Engineer: The target is glycine N-acyltransferase-like protein from Sauria: SSKLQLLESVLRKGLPETVLVCGAVMHINRGNPAQYEVVVDSWPEFKAVLTRPRKEVVKDNRDYYANLHAAFYREEDACRTLLENKDAVDWDKAFQLQGLQDGLYQAVKVMAEARSVHMEPYFYQAVLHPNAAMLCQN

The starting antibody Fv, numbered sequentially along its heavy (H:) and light (L:) chains, is: VH: QVQLQQSGPELVRPGASVKMSCKASGYTLIFSVVHWVKQRPGQALEWIGMIYPFYDVATLNQKFRGKATLNVDKSSNTAYMQLSSLTSEDSAVYYCARRYLSSEYWGQGTTLTVSS VL: DIQMTQSPASLSASVGETVTITCRASENKFSILTWYQQKQGKSPQLLVYNDDRLAEGVPSRFSGSGSGTQFSLKINSLQPEDFGGYFCQHLGPRSSTFGGGTKLEVK

Predicted structure:
Amino acid sequence: SSKLQLLESVLRKGLPETVLVCGAVMHINRGNPAQYEVVVDSWPEFKAVLTRPRKEVVKDNRDYYANLHAAFYREEDACRTLLENKDAVDWDKAFQLQGLQDGLYQAVKVMAEARSVHMEPYFYQAVLHPNAAMLCQN
Amino acid sequence: QVQLQQSGPELVRPGASVKMSCKASGYTLIFSVVHWVKQRPGQALEWIGMIYPFYDVATLNQKFRGKATLNVDKSSNTAYMQLSSLTSEDSAVYYCARRYLSSEYWGQGTTLTVSS
Amino acid sequence: DIQMTQSPASLSASVGETVTITCRASENKFSILTWYQQKQGKSPQLLVYNDDRLAEGVPSRFSGSGSGTQFSLKINSLQPEDFGGYFCQHLGPRSSTFGGGTKLEVK
């Protein structure tokens, strides 16, 4: 759509920090073979972007590996607003998160703790496990 | 079992290019990150770069820009590295590696020998 | 560019001794430090990630510590299988650097 093409062009201007979400949006604009979605905090003046698979693509709520999210934000408050939105992130499902911003994982950790979701960071990725430590070893 | 199987040894002339492969089995590479590392005999490890296959995004050590190119073929679950304009300084063992959770998987290495 | 200075370059020790290897980063930036063991002729193996977390299957006699610019790997009560090479790795968001390595040899 025209909104997604505009989003791609804006994300290109934010390289290198936007590179993962920009890559996801590029694939969405080119046939969307992975059946992904983009969520922003606002439009057209967005300050946070999240990409993730559509609900129907992830059949197993515990399959964090395939439930791959990427995020970028310009302001920490916008990131928090986006991650608190139930339509953006389903905190009842396991997921992994990738992002190249240093502060991203601390922001996510705060929100995971508030929801009793276990977070395991690994380099520039993290795995989020709802409902306890037994899931973190899968 | 999760494995990274790298292509066999290469003997090439200076100025040529070589393309190495790193095939994953037991899991898909698409949702992970793949690293490439160089090690000359008796020397330290040297990070070449990494690739995020889902996004088709590669980040290279500045030293290897123009030398190395990283790709992933999603259908064959294989990561590739191409080295160009080879010199004797490129003779080394090259590893691919992937970390996942508290575990890490390394390929067995590909030995490249560049000789006149 | 973060540079990693690893010391000592070589270390001789006996079975049962406790040894410490250090890495210093050139800048105090957000850092994630990783430690590897590498036996001669073999691929590196992860020992410690995220500064102080042991990788799966690594014995508790290994420990990582440190923050900022100064990091250490400690091996308590050396075993025969612990002799070999050790490397640290700094991980940044778009780059990474290995330390120069430490060769741990039996005395």
């Amino acid at each position: 759509s025209s909104k997604l093409q505009l989003l791609e062009s804006v994300l290109r201007k934010g390289l290198p920090e936007t590179v993962l979400v920009c890559g996801a949006v590029m694939h969405i604009n080119r046939g969307n073979p992975a059946q992904y979605e983009v969520v922003v905090d606002s439009w057209p003046e967005f300050k946070a972007v999240l990409t993730r698979p559509r609900k129907e693509v992830v059949k197993d709520n515990r399959d964090y590996y395939a439930n791959l999210h990427a995020a970028f934000y310009r302001e920490e408050d916008a990131c928090r607003t986006l991650l608190e939105n139930k339509d953006a992130v389903d905190w009842d499902k396991a997921f992994q998160l990738q992002g190249l911003q240093d502060g991203l994982y601390q922001a996510v950790k705060v929100m995971a703790e508030a929801r009793s979701v276990h977070m395991e960071p690994y380099f520039y990725q993290a795995v989020l496990h709802p409902n306890a430590a037994m899931l973190c070893q899968n | 079992q999760v494995q990274l199987q790298q292509s066999g040894p290469e003997l090439v002339r200076p100025g040529a290019s070589v393309k190495m492969s790193c095939k994953a089995s037991g899991y898909t590479l698409i949702f992970s990150v793949v690293h490439w590392v160089k090690q000359r005999p008796g020397q330290a490890l040297e990070w070449i770069g990494m690739i995020y296959p889902f996004y088709d995004v590669a980040t290279l050590n500045q030293k290897f820009r123009g030398k190395a190119t990283l790709n992933v073929d999603k259908s064959s679950n294989t990561a590739y590295m191409q080295l160009s304009s080879l010199t004797s300084e490129d003779s080394a063992v090259y590893y691919c590696a992937r970390r996942y959770l508290s575990s890490e998987y390394w390929g067995q290495g590909t030995t490249l020998t560049v000789s006149s | 560019d973060i540079q990693m200075t690893q010391s000592p370059a070589s270390l001789s020790a006996s079975v049962g001794e406790t040894v410490t290897i250090t890495c210093r980063a050139s800048e105090n930036k957000f850092s994630i430090l990783t430690w590897y063991q590498q036996k001669q002729g073999k691929s590196p193996q992860l020992l410690v990630y995220n500064d102080d977390r042991l990788a799966e299957g690594v014995p508790s006699r290994f420990s990582g510590s440190g923050s900022g610019t100064q990091f250490s790997l400690k091996i308590n009560s050396l075993q025969p299988e612990d002799f070999g090479g050790y490397f640290c790795q700094h991980l940044g968001p778009r780059s990474s650097t290995f330390g120069g390595g430490t060769k741990l040899e039996v005395k």

Analyst: All structures and binding outcomes here are computed predictions, with no measurements behind them.

Engineer: Does H:F54S, in CDR-H2, leave the target bound more firmly than the starting template does?

Analyst: No, less firmly, by prediction. H:Phe54 packs against the target's Ala34, Tyr36 and Leu68, and its backbone hydrogen-bonds to His27. Serine, probably too small for this hydrophobic patch, makes no lasting contact, and the pose shifts.

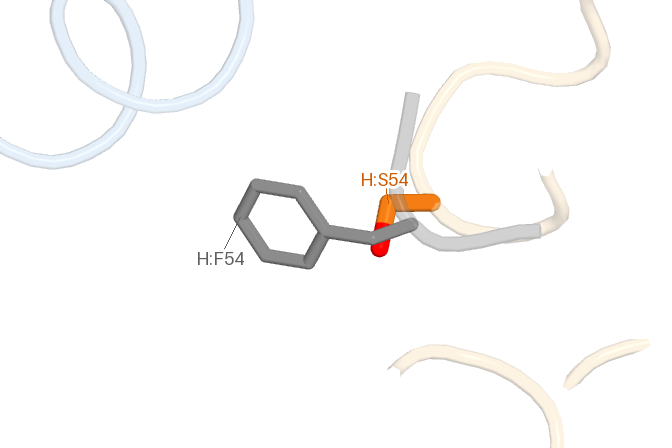
H:F54S, with the old binder overlaid on the new pose, old side chain gray and new orange; target residues, blue in close-ups, are too distant to appear. Dashes in these pictures mark polar contacts in a single prediction; the text goes by what most predictions agree on, which may be fewer bonds.

Engineer: With H:F31D, in CDR-H1, is binding tightened or loosened?

Analyst: Greatly loosened, the prediction says. H:Phe31 lies against the target's Tyr65, Ala66 and Leu68, with a backbone hydrogen bond to Gln96. Aspartate keeps none of this, plausibly because a short, charged group suits that nonpolar surface poorly.

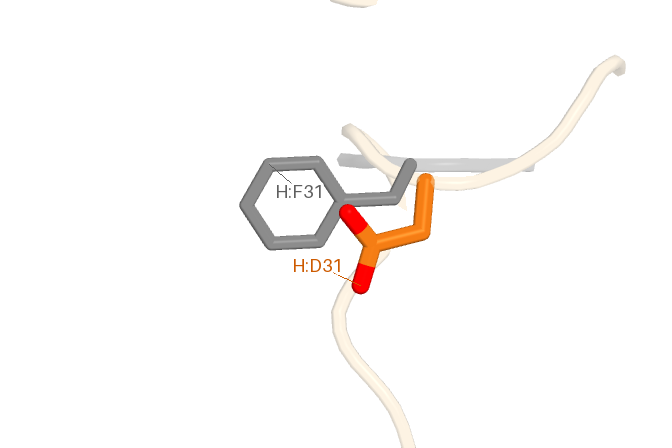
H:F31D, with the old binder overlaid on the new pose and no target residue within drawing range.

Engineer: Does L:N50D, in CDR-L2, strengthen the binder's hold?

Analyst: Yes, predicted binding strengthens. L:Asn50 hydrogen-bonds to the backbone of the target's Pro121. Aspartate instead packs on that proline and bonds to Tyr105, whose hydroxyl is a natural partner for a carboxylate. Nearby, L:Tyr49 gains a hydrogen bond to the target's Glu120. This becomes the template.

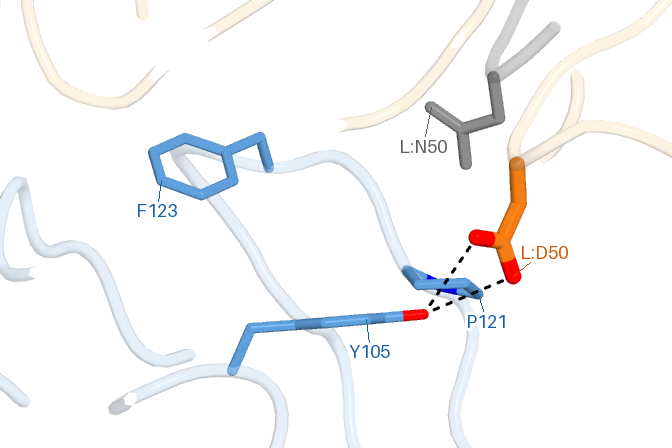
L:N50D with the target's Tyr105, Pro121 and Phe123.

Engineer: Is H:D56I, in CDR-H2, a gain-of-affinity substitution?

Analyst: No, it sharply reduces predicted affinity. H:Asp56 hydrogen-bonds to the target's His27. Isoleucine's side chain cannot, and it finds no stable contact instead, so this site seems to need a polar partner.

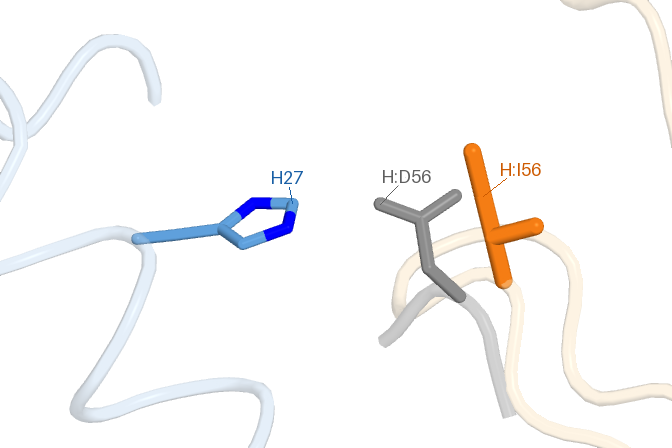
H:D56I with the target's His27.

Engineer: How does L:P93R, in CDR-L3, affect the thermodynamic favourability of binding?

Analyst: It goes down in the prediction. Arginine keeps proline's contact with the target's Leu100 and adds packing and a backbone hydrogen bond at Tyr124. However, H:Asp56 loses its bond to the target's His27, and H:Phe31 its backbone bond to Gln98. Proline's rigidity may help position the binder.

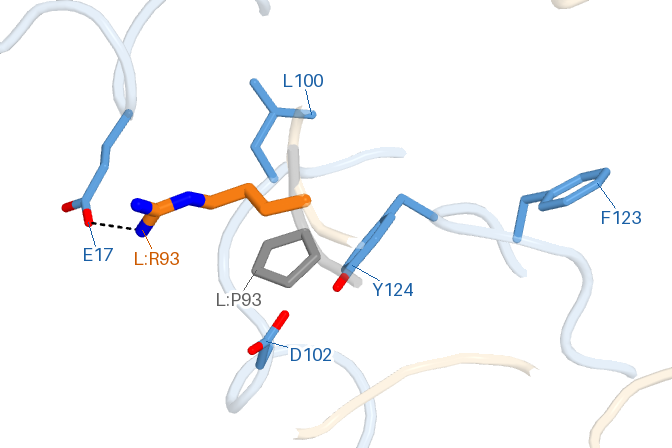
L:P93R with the target's Glu17, Leu100, Asp102, Phe123 and Tyr124.

Engineer: Back in CDR-L2, does L:D50L grip the target more firmly than the template?

Analyst: No, the modelled grip is far weaker. Leucine still touches the target's Pro121 but cannot hydrogen-bond to Tyr105, and the pose moves. Packing alone appears insufficient here.

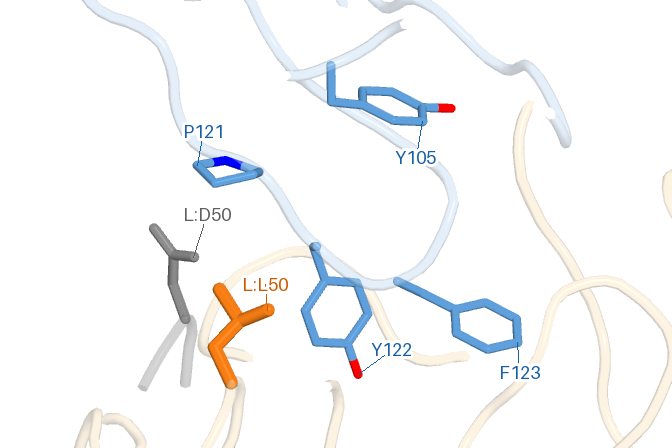
L:D50L with the target's Tyr105, Pro121, Tyr122 and Phe123.

Engineer: Does H:F31H tighten or loosen binding?

Analyst: Seemingly neither, as computed. Histidine preserves the packing on the target's Tyr65, Ala66 and Leu68 and the backbone bonds to Gln96 and Gln98, suggesting another flat ring can serve. It adds hydrogen bonding to Tyr65, while L:Asp50 loses its bond to the target's Tyr105. The template keeps phenylalanine.

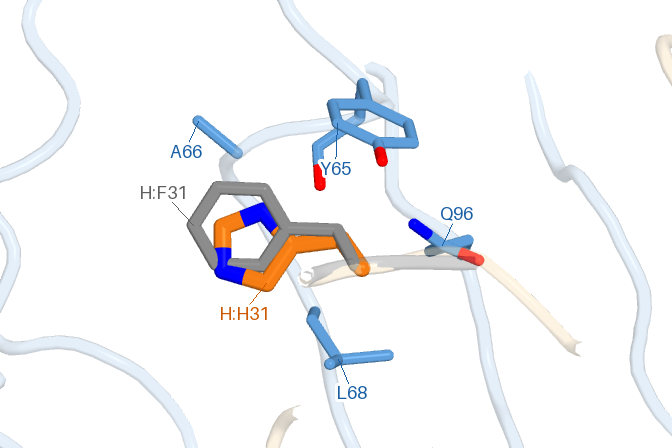
H:F31H with the target's Tyr65, Ala66, Leu68 and Gln96.

Engineer: Does H:T28I, in CDR-H1, make the hold stronger?

Analyst: No, predicted binding gets weaker. Both residues bond through their backbone to the target's Tyr65, so the local contact doesn't explain it. Elsewhere, H:Arg98 loses a hydrogen bond to that tyrosine, but it also does with H:F31H, at no overall cost.

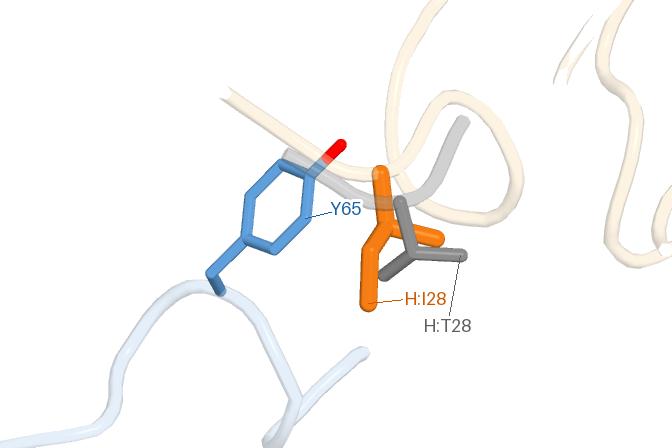
H:T28I with the target's Tyr65.

Engineer: Does H:F31I raise affinity?

Analyst: No, expected affinity falls steeply. No reliable pose emerges, so I can't describe isoleucine's contacts. Hydrophobicity alone apparently isn't enough; a branched side chain may fit poorly where a flat ring lies.

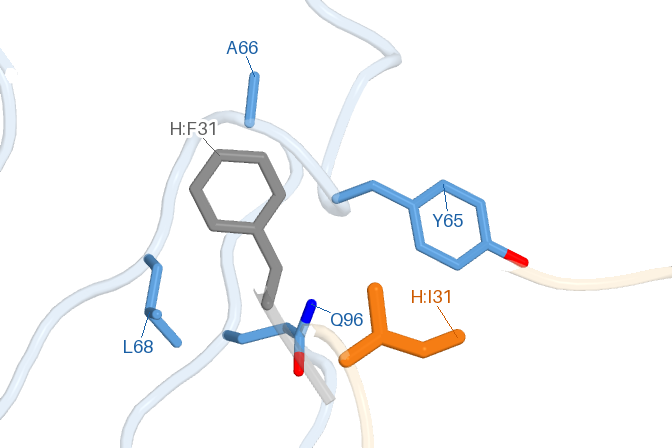
H:F31I with the target's Tyr65, Ala66, Leu68 and Gln96.

Engineer: What does L:F30Y, in CDR-L1, do to the favourability of binding?

Analyst: It is essentially unaffected in the prediction. L:Phe30 rests on the target's Tyr105 and Gln106. Tyrosine retains only Gln106, and its hydroxyl finds no hydrogen-bond partner on the target. Either ring seems acceptable, and phenylalanine stays.

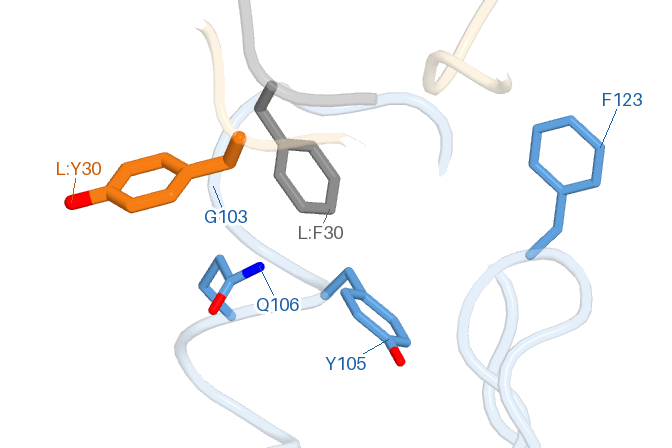
L:F30Y with the target's Gly103, Tyr105, Gln106 and Phe123.

Engineer: Is the target held more firmly with H:S32D, in CDR-H1?

Analyst: Yes, more firmly, by prediction. Aspartate keeps serine's packing and backbone bond at the target's Tyr65, so the local contacts don't explain the gain. It may be indirect: H:Leu101 gains a backbone bond to the target's Tyr122 and L:Ile32 reaches Tyr105, though other contacts drop away. This is the new template, with L:N50D retained.

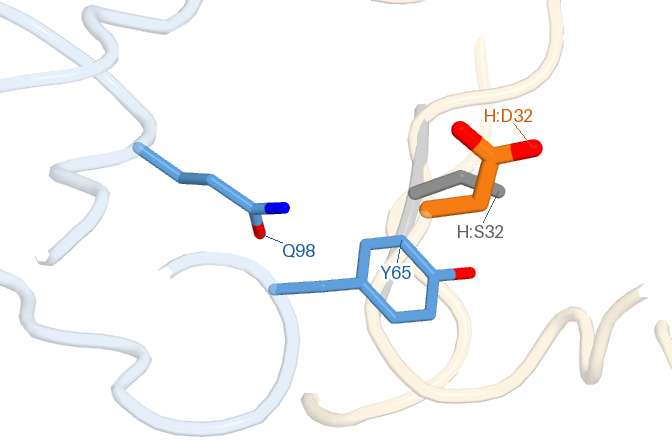
H:S32D with the target's Tyr65 and Gln98.

Engineer: With H:F31A, is binding tighter or looser?

Analyst: Much looser, as modelled. Alanine touches only the target's Tyr65, giving up Ala66, Leu68 and the backbone bonds to Gln96 and Gln98. The ring probably both fills this site and positions the loop's backbone.

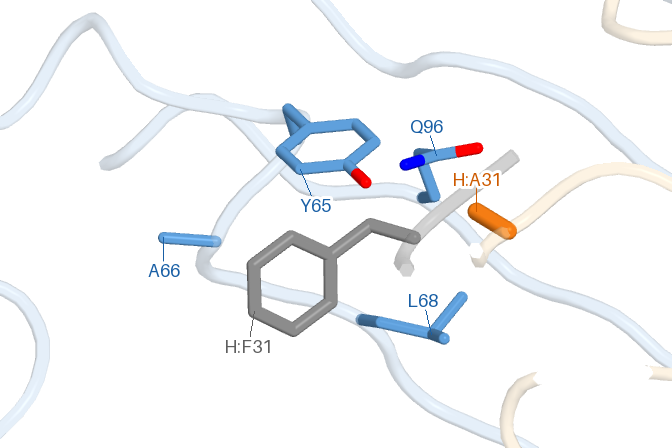
H:F31A with the target's Tyr65, Ala66, Leu68 and Gln96.

Engineer: Does H:D32N strengthen binding?

Analyst: No, predicted binding weakens. Asparagine still packs on the target's Tyr65 but loses the backbone bond, and neighbouring H:Val33 and H:His35 leave the target's Tyr124. Since neutral serine also trails aspartate, the charge may matter, although no salt bridge appears.

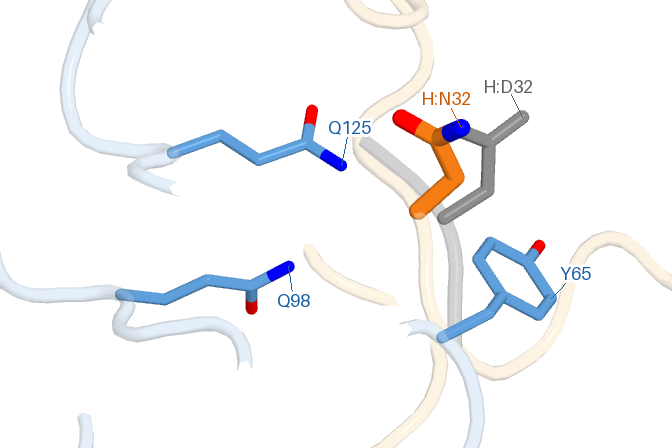
H:D32N with the target's Tyr65, Gln98 and Gln125.

Engineer: Is affinity gained with L:R53H, in CDR-L2?

Analyst: No, computed affinity drops heavily. L:Arg53 hydrogen-bonds to the backbone of the target's Met119 and packs on Pro121. Histidine, shorter and mostly uncharged, holds neither, probably for lack of reach. H:Asp32 also comes away from the target's Tyr65.

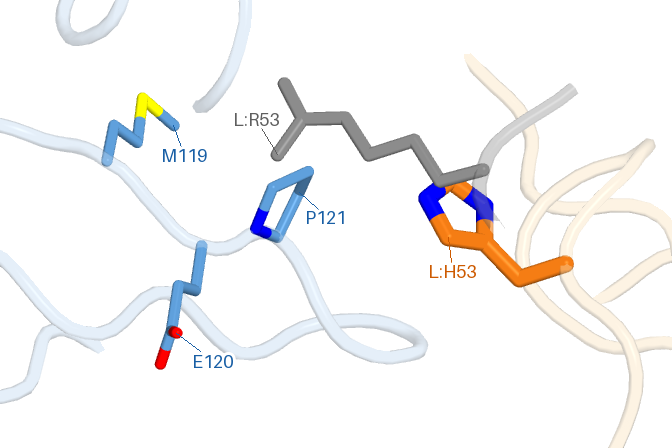
L:R53H with the target's Met119, Glu120 and Pro121.

Engineer: How does L:P93T change the favourability of binding?

Analyst: The prediction has it going down. In this template, L:Pro93 packs on the target's Phe123. Threonine trades that for hydrogen bonds to Asp102, while H:Phe31 and H:Val33 lose their contacts with the target's Gln98. As with arginine, new hydrogen bonding apparently fails to compensate for losing proline.

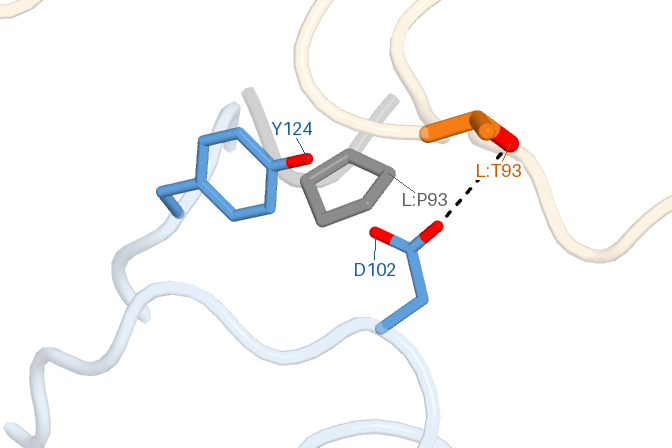
L:P93T with the target's Asp102 and Tyr124, the old binder overlaid on the new pose.

Engineer: Does H:L101R, in CDR-H3, bind the target more firmly than the template?

Analyst: No, less firmly, as predicted. H:Leu101 packs on the target's Tyr64 and Leu135 and bonds through its backbone to Tyr122. Arginine keeps only Tyr64, suggesting that a compact, nonpolar side chain fits better.

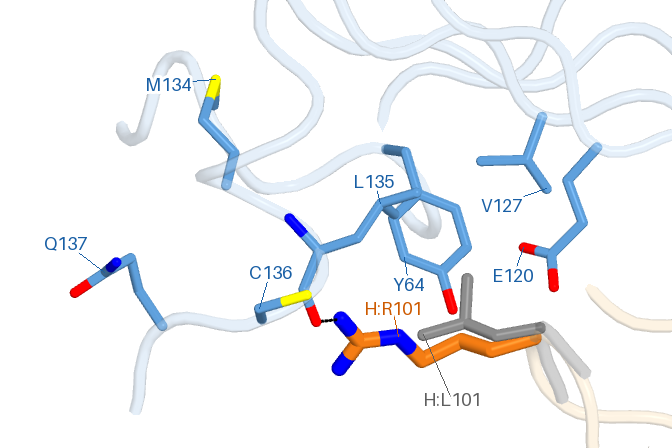
H:L101R with the target's Tyr64, Glu120, Val127, Met134, Leu135, Cys136 and Gln137.

Engineer: Which design comes out best overall?

Analyst: The one carrying L:N50D+H:S32D, which has a confidently modelled interface and is predicted to bind better than the start: VH: QVQLQQSGPELVRPGASVKMSCKASGYTLIFDVVHWVKQRPGQALEWIGMIYPFYDVATLNQKFRGKATLNVDKSSNTAYMQLSSLTSEDSAVYYCARRYLSSEYWGQGTTLTVSS VL: DIQMTQSPASLSASVGETVTITCRASENKFSILTWYQQKQGKSPQLLVYDDDRLAEGVPSRFSGSGSGTQFSLKINSLQPEDFGGYFCQHLGPRSSTFGGGTKLEVK

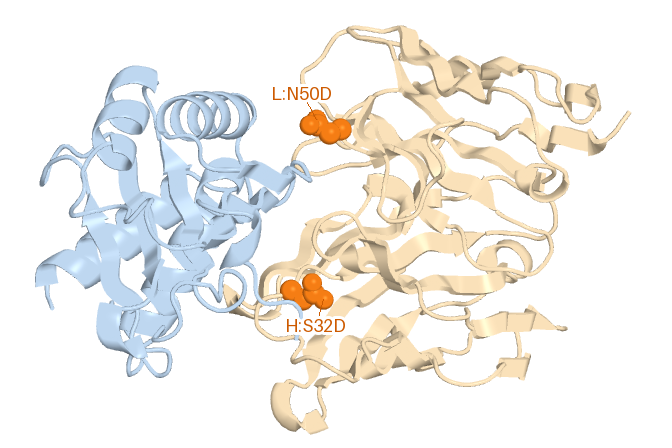
The final complex, target pale blue and binder pale orange, with side chains that differ from the start as orange spheres.

Engineer: What does this target want from a binder?

Analyst: The predictions favor a flat ring, phenylalanine or histidine, at H:31 against the target's Tyr65, Ala66 and Leu68. They also favor bulky H:Phe54 on the target's Ala34, Tyr36 and Leu68, and nonpolar H:Leu101 between its Tyr64 and Leu135.

Among polar contacts, they favor H:Asp56 facing the target's His27, L:Asp50 facing its Tyr105, and long L:Arg53 reaching its Met119 backbone. H:Asp32, H:Thr28 and L:Pro93 are preferred for less clear reasons, while L:30 accepts phenylalanine or tyrosine.

The largest predicted losses come from removing the ring at H:31, making H:56 or L:50 hydrophobic, and putting histidine at L:53. Avoid those, and be wary of new hydrogen bonds that come at the expense of established contacts elsewhere.